User: I have a 77-residue minibinder against a response regulator transcription factor from Actinomycetes. How does the starting design sit on it?

Target: MLVDDEALMRSGLSLMLDGAAGMRVVAQAANGREAVHTLATRDDIDVVLMDIRMPVLDGIGALRMLPPSAPPVIVLTSFDTDTYVLDALRAGAAGFLLKSASPGAIVAAVAGAPAVPARGDGGDGGDSAPAGPLGQLSAREREIAELVARGMSNPQIGATLFISLPTVKTHVTRIIDKLGVDNRVQVALAVVEDRQRPGTR

Starting design: SDEEIERLIEALRKEKDPERGIELGNALARRVDNKFADEVAEVLAKRIGTHGLYVFAPFRRNVPRANEKLIELLEAQ

Backbone model:
């Protein structure tokens, strides 16, 4: 995903990155708030390239709002100052680059950022039970299903995850459909039953 | 192996080309664990002081102590 308030910059980065080293640009955002919203609704984003200085919500503000499940974020900036490095690291950036970096350096950084192999030893090693009732859900859908099981309303879920009410409703509908249940009470029951399954822990 | 990781750290310490430095950093991040956290953080802290062209790319997930140590080293300057 590319996040920059300048459309020409987003177009230039897209030309540089799309198709390079097996990468695809699947989303763009014009500010930090749009970026946080898009990351809350999509699960096909492996890396974010994000500018610091943007209107509405800047890049550091957006980083602070992202959950631990978010993809790695590389901050991209026009300025070479040490103050942004510390702020970015504290906010949880995976790295930072100057916009003046060579195309090769930018490609290398973005291509390498999702390179932490999910070797699969943590979640899919042997007798792990990813095939439980919640195994069909994405990581984001599972987060929402857990909040539903706590008895949170859709507005409360939206406030907790920094997503709009229509987006929460869309996710709840997809969860209901994937689980093959009829309503959100049955989603909550499915979560409780999954916690009690042998091999889910 | 530990020897391979130490060779990558030393190669990264000496590398002056930003693109090559990022490639070495990414290769290192795929292999390193927390036992090398202090050494990695020291190398990254020195490299950040030269034009700010560094990716502390995926070390955060594999080597969380390296990020904490890097912040400490940068604050001490």
């Amino acid at each position: 995903m590319l996040v920059d308030d300048e459309a020409l910059m987003r177009s230039g980065l897209s030309l540089m990155l799309d198709g390079a080293a097996g990468m695809r640009v699947v989303a763009q955002a014009a500010n930090g708030r749009e970026a946080v919203h898009t990351l809350a609704t999509r699960d096909d984003i492996d890396v974010v390239l994000m500018d610091i200085r943007m209107p509405v919500l800047d890049g550091i503000g957006a980083l602070r709002m992202l959950p631990p499940s978010a993809p790695p974020v590389i901050v991209l900036t026009s300025f070479d100052t040490d103050t942004y490095v510390l702020d970015a690291l504290r906010a949880g950036a995976a790295g930072f680059l100057l916009k003046s970096a060579s195309p090769g350096a930018i490609v290398a950084a973005v291509a390498g950022a999702p390179a932490v192999p999910a070797r699969g030893d943590g979640g899919d090693g042997g007798d792990s039970a990813p095939a439980g009732p919640l195994g069909q859900l994405s990581a984001r859908e599972r987060e929402i299903a857990e909040l539903v099981a706590r008895g949170m309303s859709n507005p409360q879920i939206g406030a907790t995850l920094f997503i709009s009410l229509p987006t929460v409703k869309t996710h709840v509908t997809r969860i209901i459909d994937k689980l093959g249940v009829d309503n959100r009470v049955q989603v909550a029951l499915a979560v409780v039953e999954d916690r009690q399954r042998p091999g889910t822990r | 192996s530990d020897e391979e990781i130490e060779r990558l750290i030393e190669a990264l310490r000496k590398e002056k080309d930003p693109e090559r430095g990022i490639e070495l950093g990414n290769a290192l991040a795929r292999r390193v664990d927390n036992k090398f956290a202090d050494e990695v953080a020291e190398v990254l802290a020195k490299r950040i002081g030269t034009h700010g062209l560094y990716v502390f790319a995926p070390f955060r997930r594999n080597v969380p102590r390296a990020n904490e140590k890097l912040i400490e080293l940068l604050e001490a300057q």

Reply: Every structure and binding outcome here is computed from modelled interfaces, not measured. The binder's second helix lays E19, I22 and N26 along the target helix spanning G104 to G112. Binder Y54 and A57 form backbone hydrogen bonds with target F96 and A94. The binder's last helix covers target L86 and L89, and its E75 makes a salt bridge with target R90.

User: Suppose we swap in A27L+R31F, where neither second-helix residue has a steady target contact. Is that an upgrade?

Reply: Yes, a predicted upgrade, and this mutant becomes the working design. L27 packs against target A149, G151 and A188, and F31 against target A118 and V185. The pose shifts, bringing binder E4 onto the target too. Covering this nonpolar surface probably helps, though the credit cannot be divided.

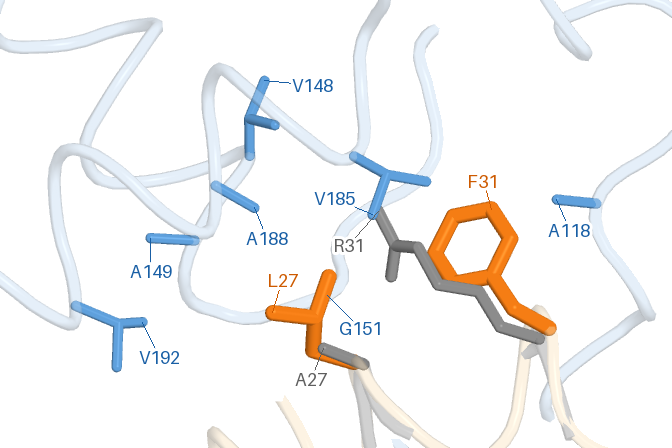
A27L+R31F near target A118, A149, G151, V185 and A188, with the old binder laid onto the new pose, old side chains gray, new ones orange and target residues blue. Dashes in these pictures mark polar contacts in a single prediction; the description keeps to bonds found in a majority of the models.

User: How does E4N+E19H+R60L rank against the working design? E4 hydrogen-bonds to target Q186, E19 rests on target G104 and A105, and R60 grazes target P72 and A94.

Reply: Below it, by prediction. H19 gains a hydrogen bond to target G104 and L60 meets target A94, but the shorter N4 loses target Q186, which may outweigh those gains.

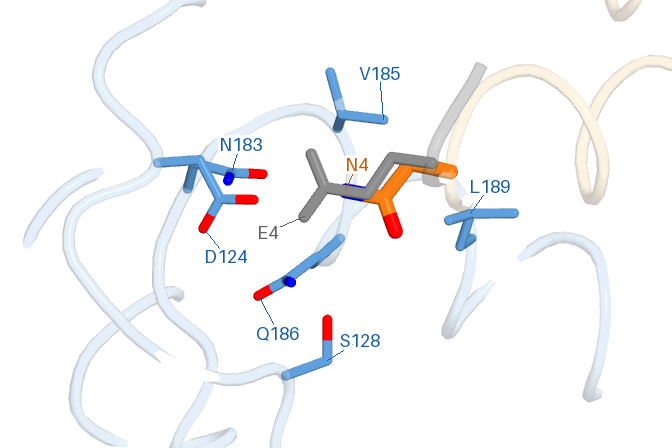
E4N beside target V185, Q186 and L189.

User: Could A11L+I22L boost affinity? A11 has a backbone hydrogen bond to target Q196, and I22 sits on target A105, A108 and A109.

Reply: No, predicted binding falls sharply, and no reliable pose emerges. Leucine may crowd position 11 or have the wrong shape for the alanine patch.

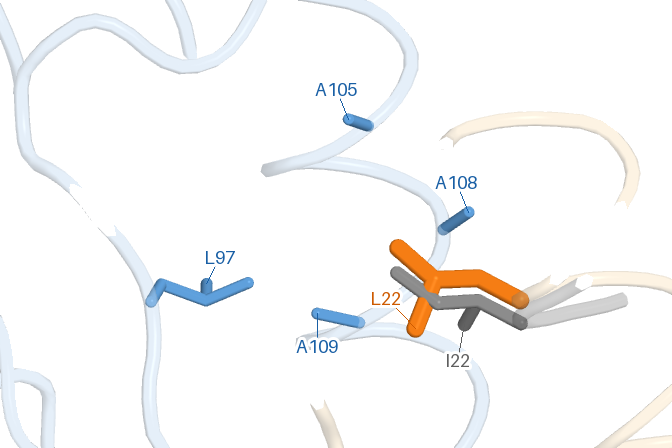
I22L beside target A105, A108 and A109.

User: What is the impact of L8R+R60Q? L8 lies against target L189, while R60 only brushes the target.

Reply: Negative, the predictions say. Q60 hydrogen-bonds to the backbone of target A93, but R8 finds no steady partner, the pose shifts and binder E4 loses its contacts. A charge beside the target's leucine plausibly loosens the first helix.

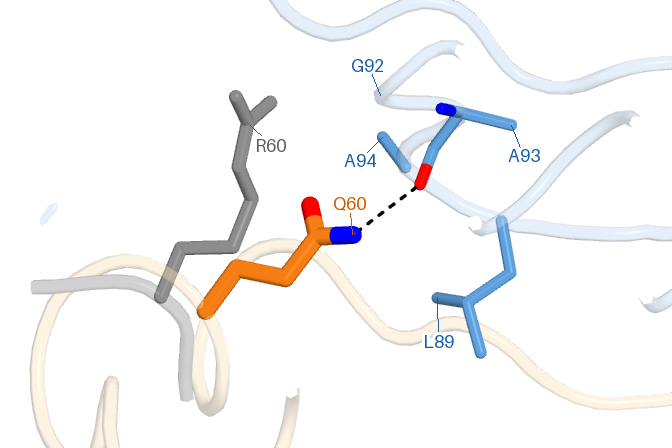
R60Q near target G92, A93 and A94, with the old binder laid onto the new pose.

User: Does L24I+L27E+P58E hurt binding? L24 touches target V192, L27 covers target A149, G151 and A188, and P58 meets target G112.

Reply: Yes, it is predicted to hurt badly, leaving no dependable pose. Burying glutamate on a nonpolar patch could be costly, but any of these substitutions may contribute.

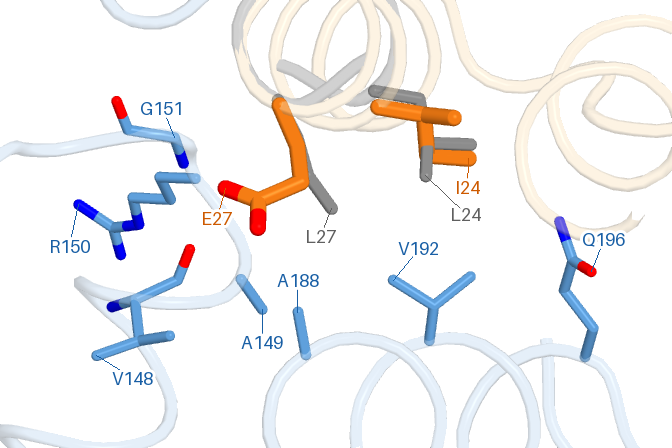
L27E+L24I near target A149, G151, A188 and V192, with the mutant laid onto the earlier design's pose.

User: Would R20A+L27A+F31R be an upgrade? R20 lies against like-charged target R195, L27 covers its patch, and F31 touches target A118 and V185.

Reply: No, a predicted downgrade. A27 has no steady contact, A20 and R31 hardly reach the target, and binder E4 disengages as the pose shifts. Restoring the original residues at 27 and 31 seems to undo the earlier gain, despite removing a possible charge repulsion.

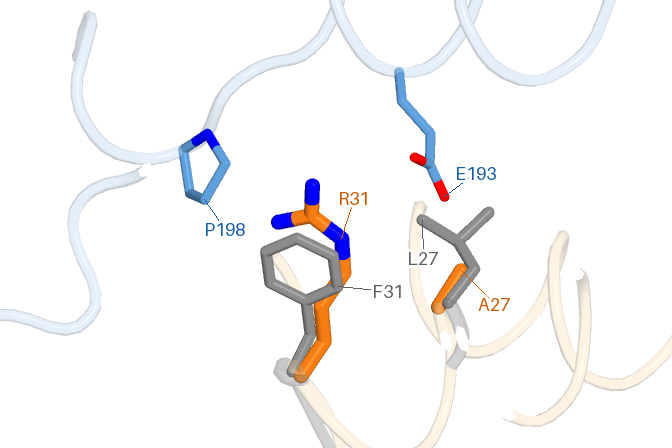
L27A+F31R with target E193 and P198, the old binder laid onto the new pose.

User: Where does L8M+E19F+R20Q rank? The old residues touch target L189, target G104 and A105, and target R195, respectively.

Reply: Below the working design in predicted binding. M8 adds target V185, F19 adds target A108, and Q20 hydrogen-bonds to target R195. These contacts look favorable and do not explain the decline.

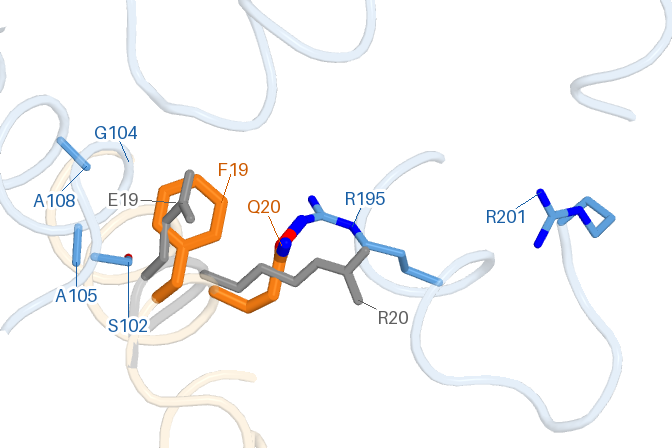
E19F+R20Q near target G104, A105, A108 and R195.

User: Could I22P+V55W strengthen binding? I22 covers the target's alanine patch, and V55 touches target A109.

Reply: No, it likely weakens the modelled binding. P22 loses target A109, and W55 only skims target F96, L97 and A109. Proline may distort the helix, and tryptophan may be too large to settle in.

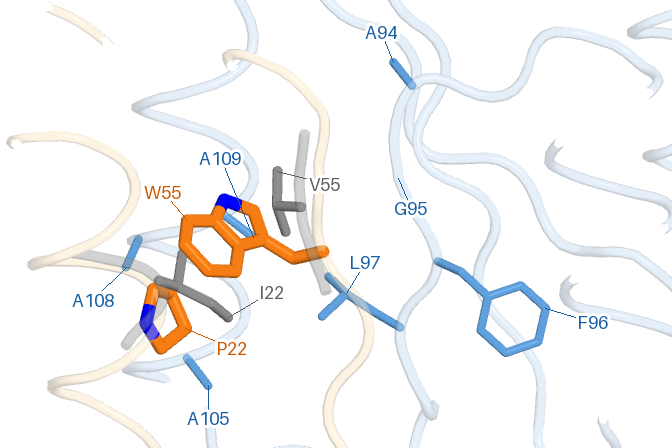
V55W+I22P near target F96, L97, A105, A108 and A109.

User: How would you describe the impact of A57T+P58E? A57 bonds to the backbone of target A94 and touches target A113, while P58 rests on target G112.

Reply: Strongly negative in the predictions, with no trustworthy pose. This close approach may tolerate neither a branched residue nor a charge. P58E appears in another such collapse, though never alone.

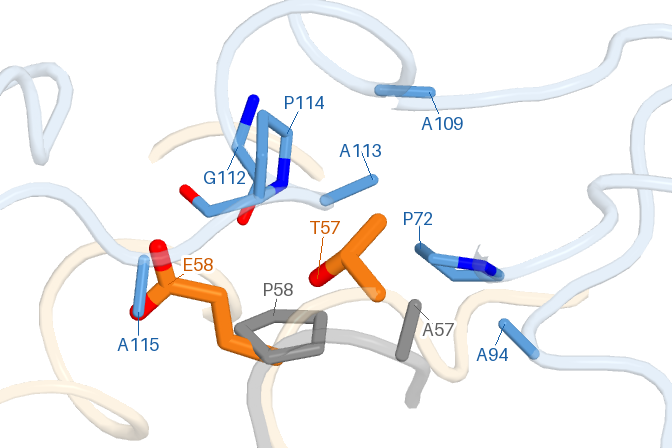
A57T+P58E near target A94, G112 and A113.

User: Does A11L+E75Y hurt? A11 bonds to target Q196 through its backbone, and E75 touches target L86 and pairs with target R90.

Reply: Yes, the predicted damage is large, and the pose becomes uncertain. Tyrosine cannot keep the salt bridge, but both mutants with A11L collapse, so crowding there is also plausible.

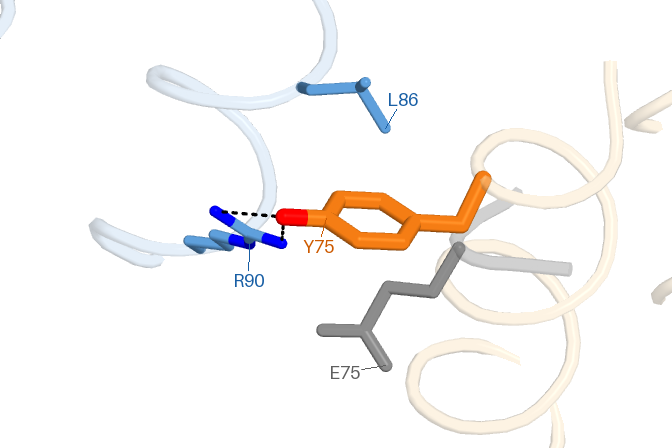
E75Y beside target L86 and R90.

User: Suppose we use E23D+N26I. E23 forms a salt bridge with target R150, and N26 hydrogen-bonds to the backbone of target A108. Is that an upgrade?

Reply: No, a steep predicted downgrade, without a credible pose. Isoleucine's side chain cannot make that hydrogen bond, and aspartate may be too short to lie along target R150.

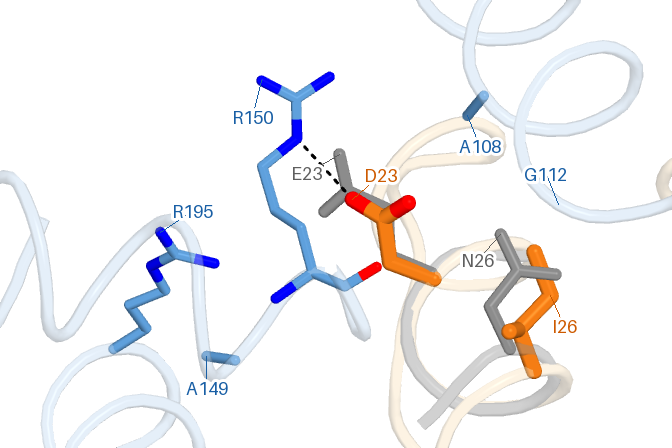
E23D+N26I near target A108, G112 and R150.

User: How does L27Y+V55Y rank? L27 touches target A149, G151 and A188, and V55 touches target A109.

Reply: Below the working design, as modelled. Y27 trades target A149 for V185, while Y55 leaves target A109 and merely grazes A94 to F96. Both large aromatics at binder position 55 make poor contact, suggesting limited room.

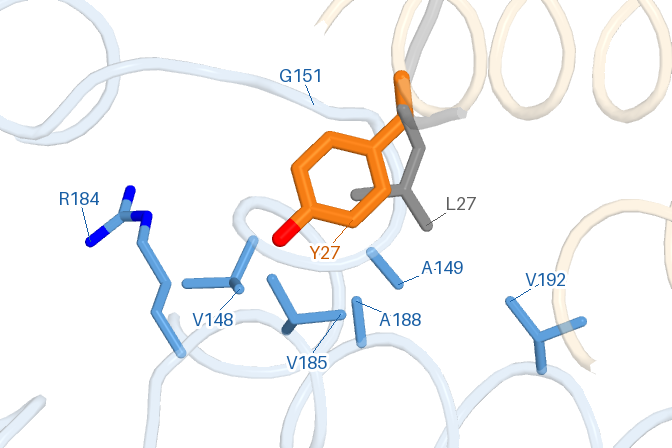
L27Y near target A149, G151, V185 and A188.

User: Could E4Q+R7K boost affinity? E4 contacts target V185, Q186 and L189, while R7 touches target L189 and forms a salt bridge with target E193.

Reply: No, predicted affinity drops. Q4 keeps only target L189, and K7 scarcely reaches target E193. Neither amide tried at position 4 keeps the hydrogen bond, so the carboxylate may matter, as may arginine's reach.

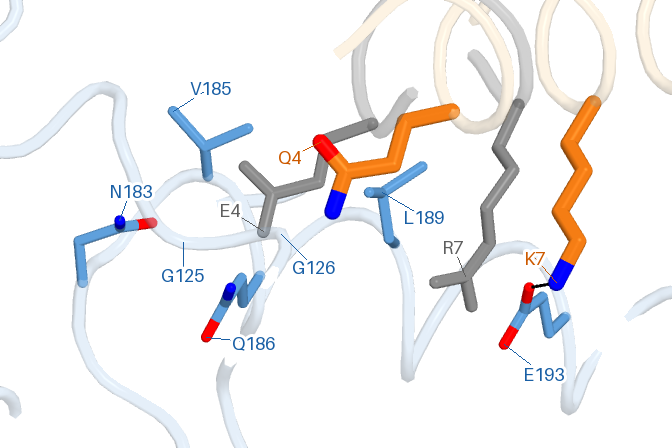
E4Q+R7K near target V185, Q186, L189 and E193.

User: What impact does L27R+F56E have? L27 covers its nonpolar patch, and F56 shares a backbone hydrogen bond with target A94.

Reply: A severely negative one is predicted, and no pose is convincing. Both substitutions put charges on largely nonpolar surfaces, probably a poor match, although neither is tested alone.

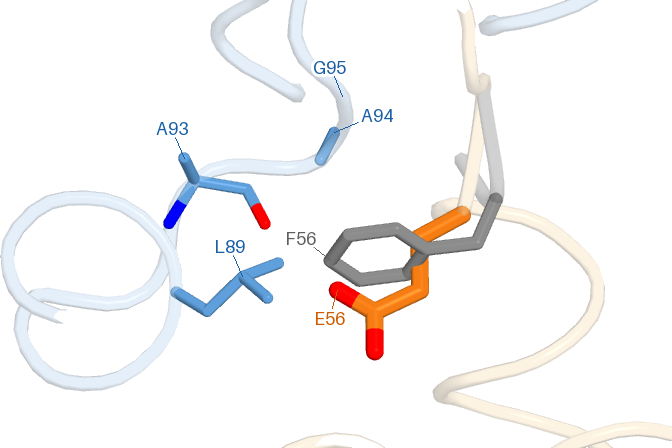
F56E near target L89, A94 and G95.

User: Does L53Q+Y54F hurt binding? L53 touches target L97, while Y54 lies on target L89 and G95 and pairs with the backbone of target F96.

Reply: No, it is predicted to help, and both substitutions join the working design. Q53 still touches target L97. F54 keeps the backbone bond and extends its packing to target V85 and F96. Losing the hydroxyl may let the ring settle on this hydrophobic surface, though Q53 could contribute too.

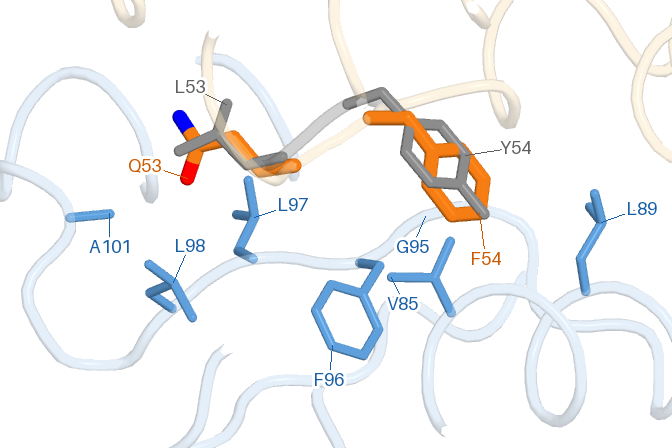
Y54F+L53Q near target V85, L89, F96 and L97.

User: Would I22V+F31R be an upgrade? I22 spans target A105, A108 and A109, and F31 touches target A118 and V185.

Reply: No, a computed downgrade. V22 loses target A105, R31 keeps only target V185, and neighboring binder R30 loses contacts. Thinner nonpolar packing is the likely cost.

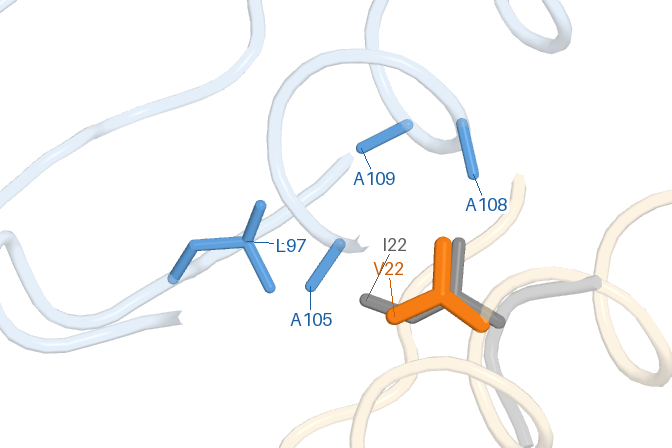
I22V beside target A105, A108 and A109.

User: How does S1G+E23Q+N67H rank? S1 grazes target G126, E23 has its salt bridge with target R150, and N67 brushes target L89.

Reply: Above the working design in predicted binding, so all three carry forward. G1 has no steady contact, and Q23 still lies against target R150 without the salt bridge. H67 packs on target L89 and hydrogen-bonds to its backbone, which may explain the gain, though it is not isolated. Binder F31 loses target A118.

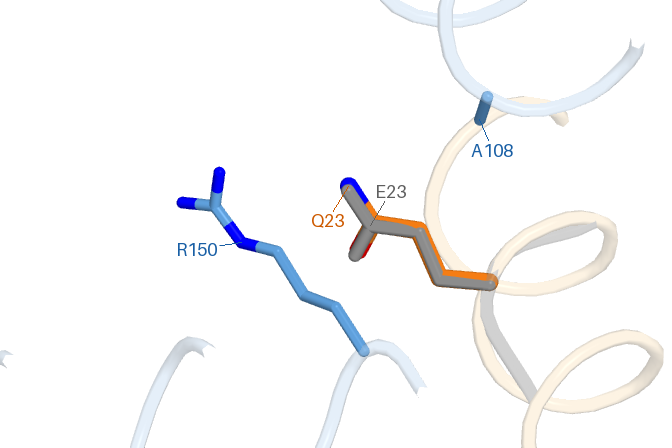
E23Q beside target A108 and R150.

User: Which design is best overall?

Reply: That last mutant, carrying S1G+E23Q+A27L+R31F+L53Q+Y54F+N67H. It is predicted to bind far better than the start, with a confidently modelled interface.

Final design: GDEEIERLIEALRKEKDPERGIQLGNLLARFVDNKFADEVAEVLAKRIGTHGQFVFAPFRRNVPRAHEKLIELLEAQ

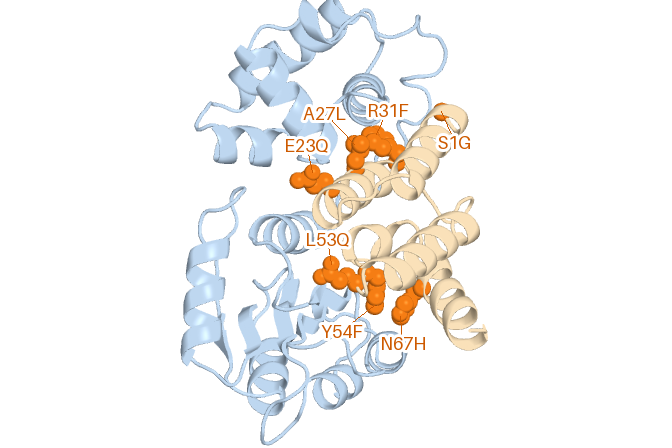
The whole final complex, with the target pale blue, the binder pale orange and side chains that differ from the start as orange spheres.

User: What does this target want from a binder?

Reply: The predictions favor well-fitted nonpolar side chains, though every substitution is judged in combination. Binder I22 suits target A105, A108 and A109, L27 suits target A149, G151 and A188, and F31 and L8 cover target V185 and L189. Binder F54, L70, I71 and L74 cover the surface around target V85, L86 and L89.

The favored polar anchors pair binder E4 with target Q186, R7 with E193, and E75 with R90. Binder N26 and H67 bond to the target's backbone, while the binder's backbone at 54 to 57 pairs with target F96 and A94. Position 23 can be glutamine, so its salt bridge appears dispensable.

The predictions lean against charges at binder positions 8, 27, 31, 56 and 58, against enlarging A11, V55 or A57, and against reshaping I22.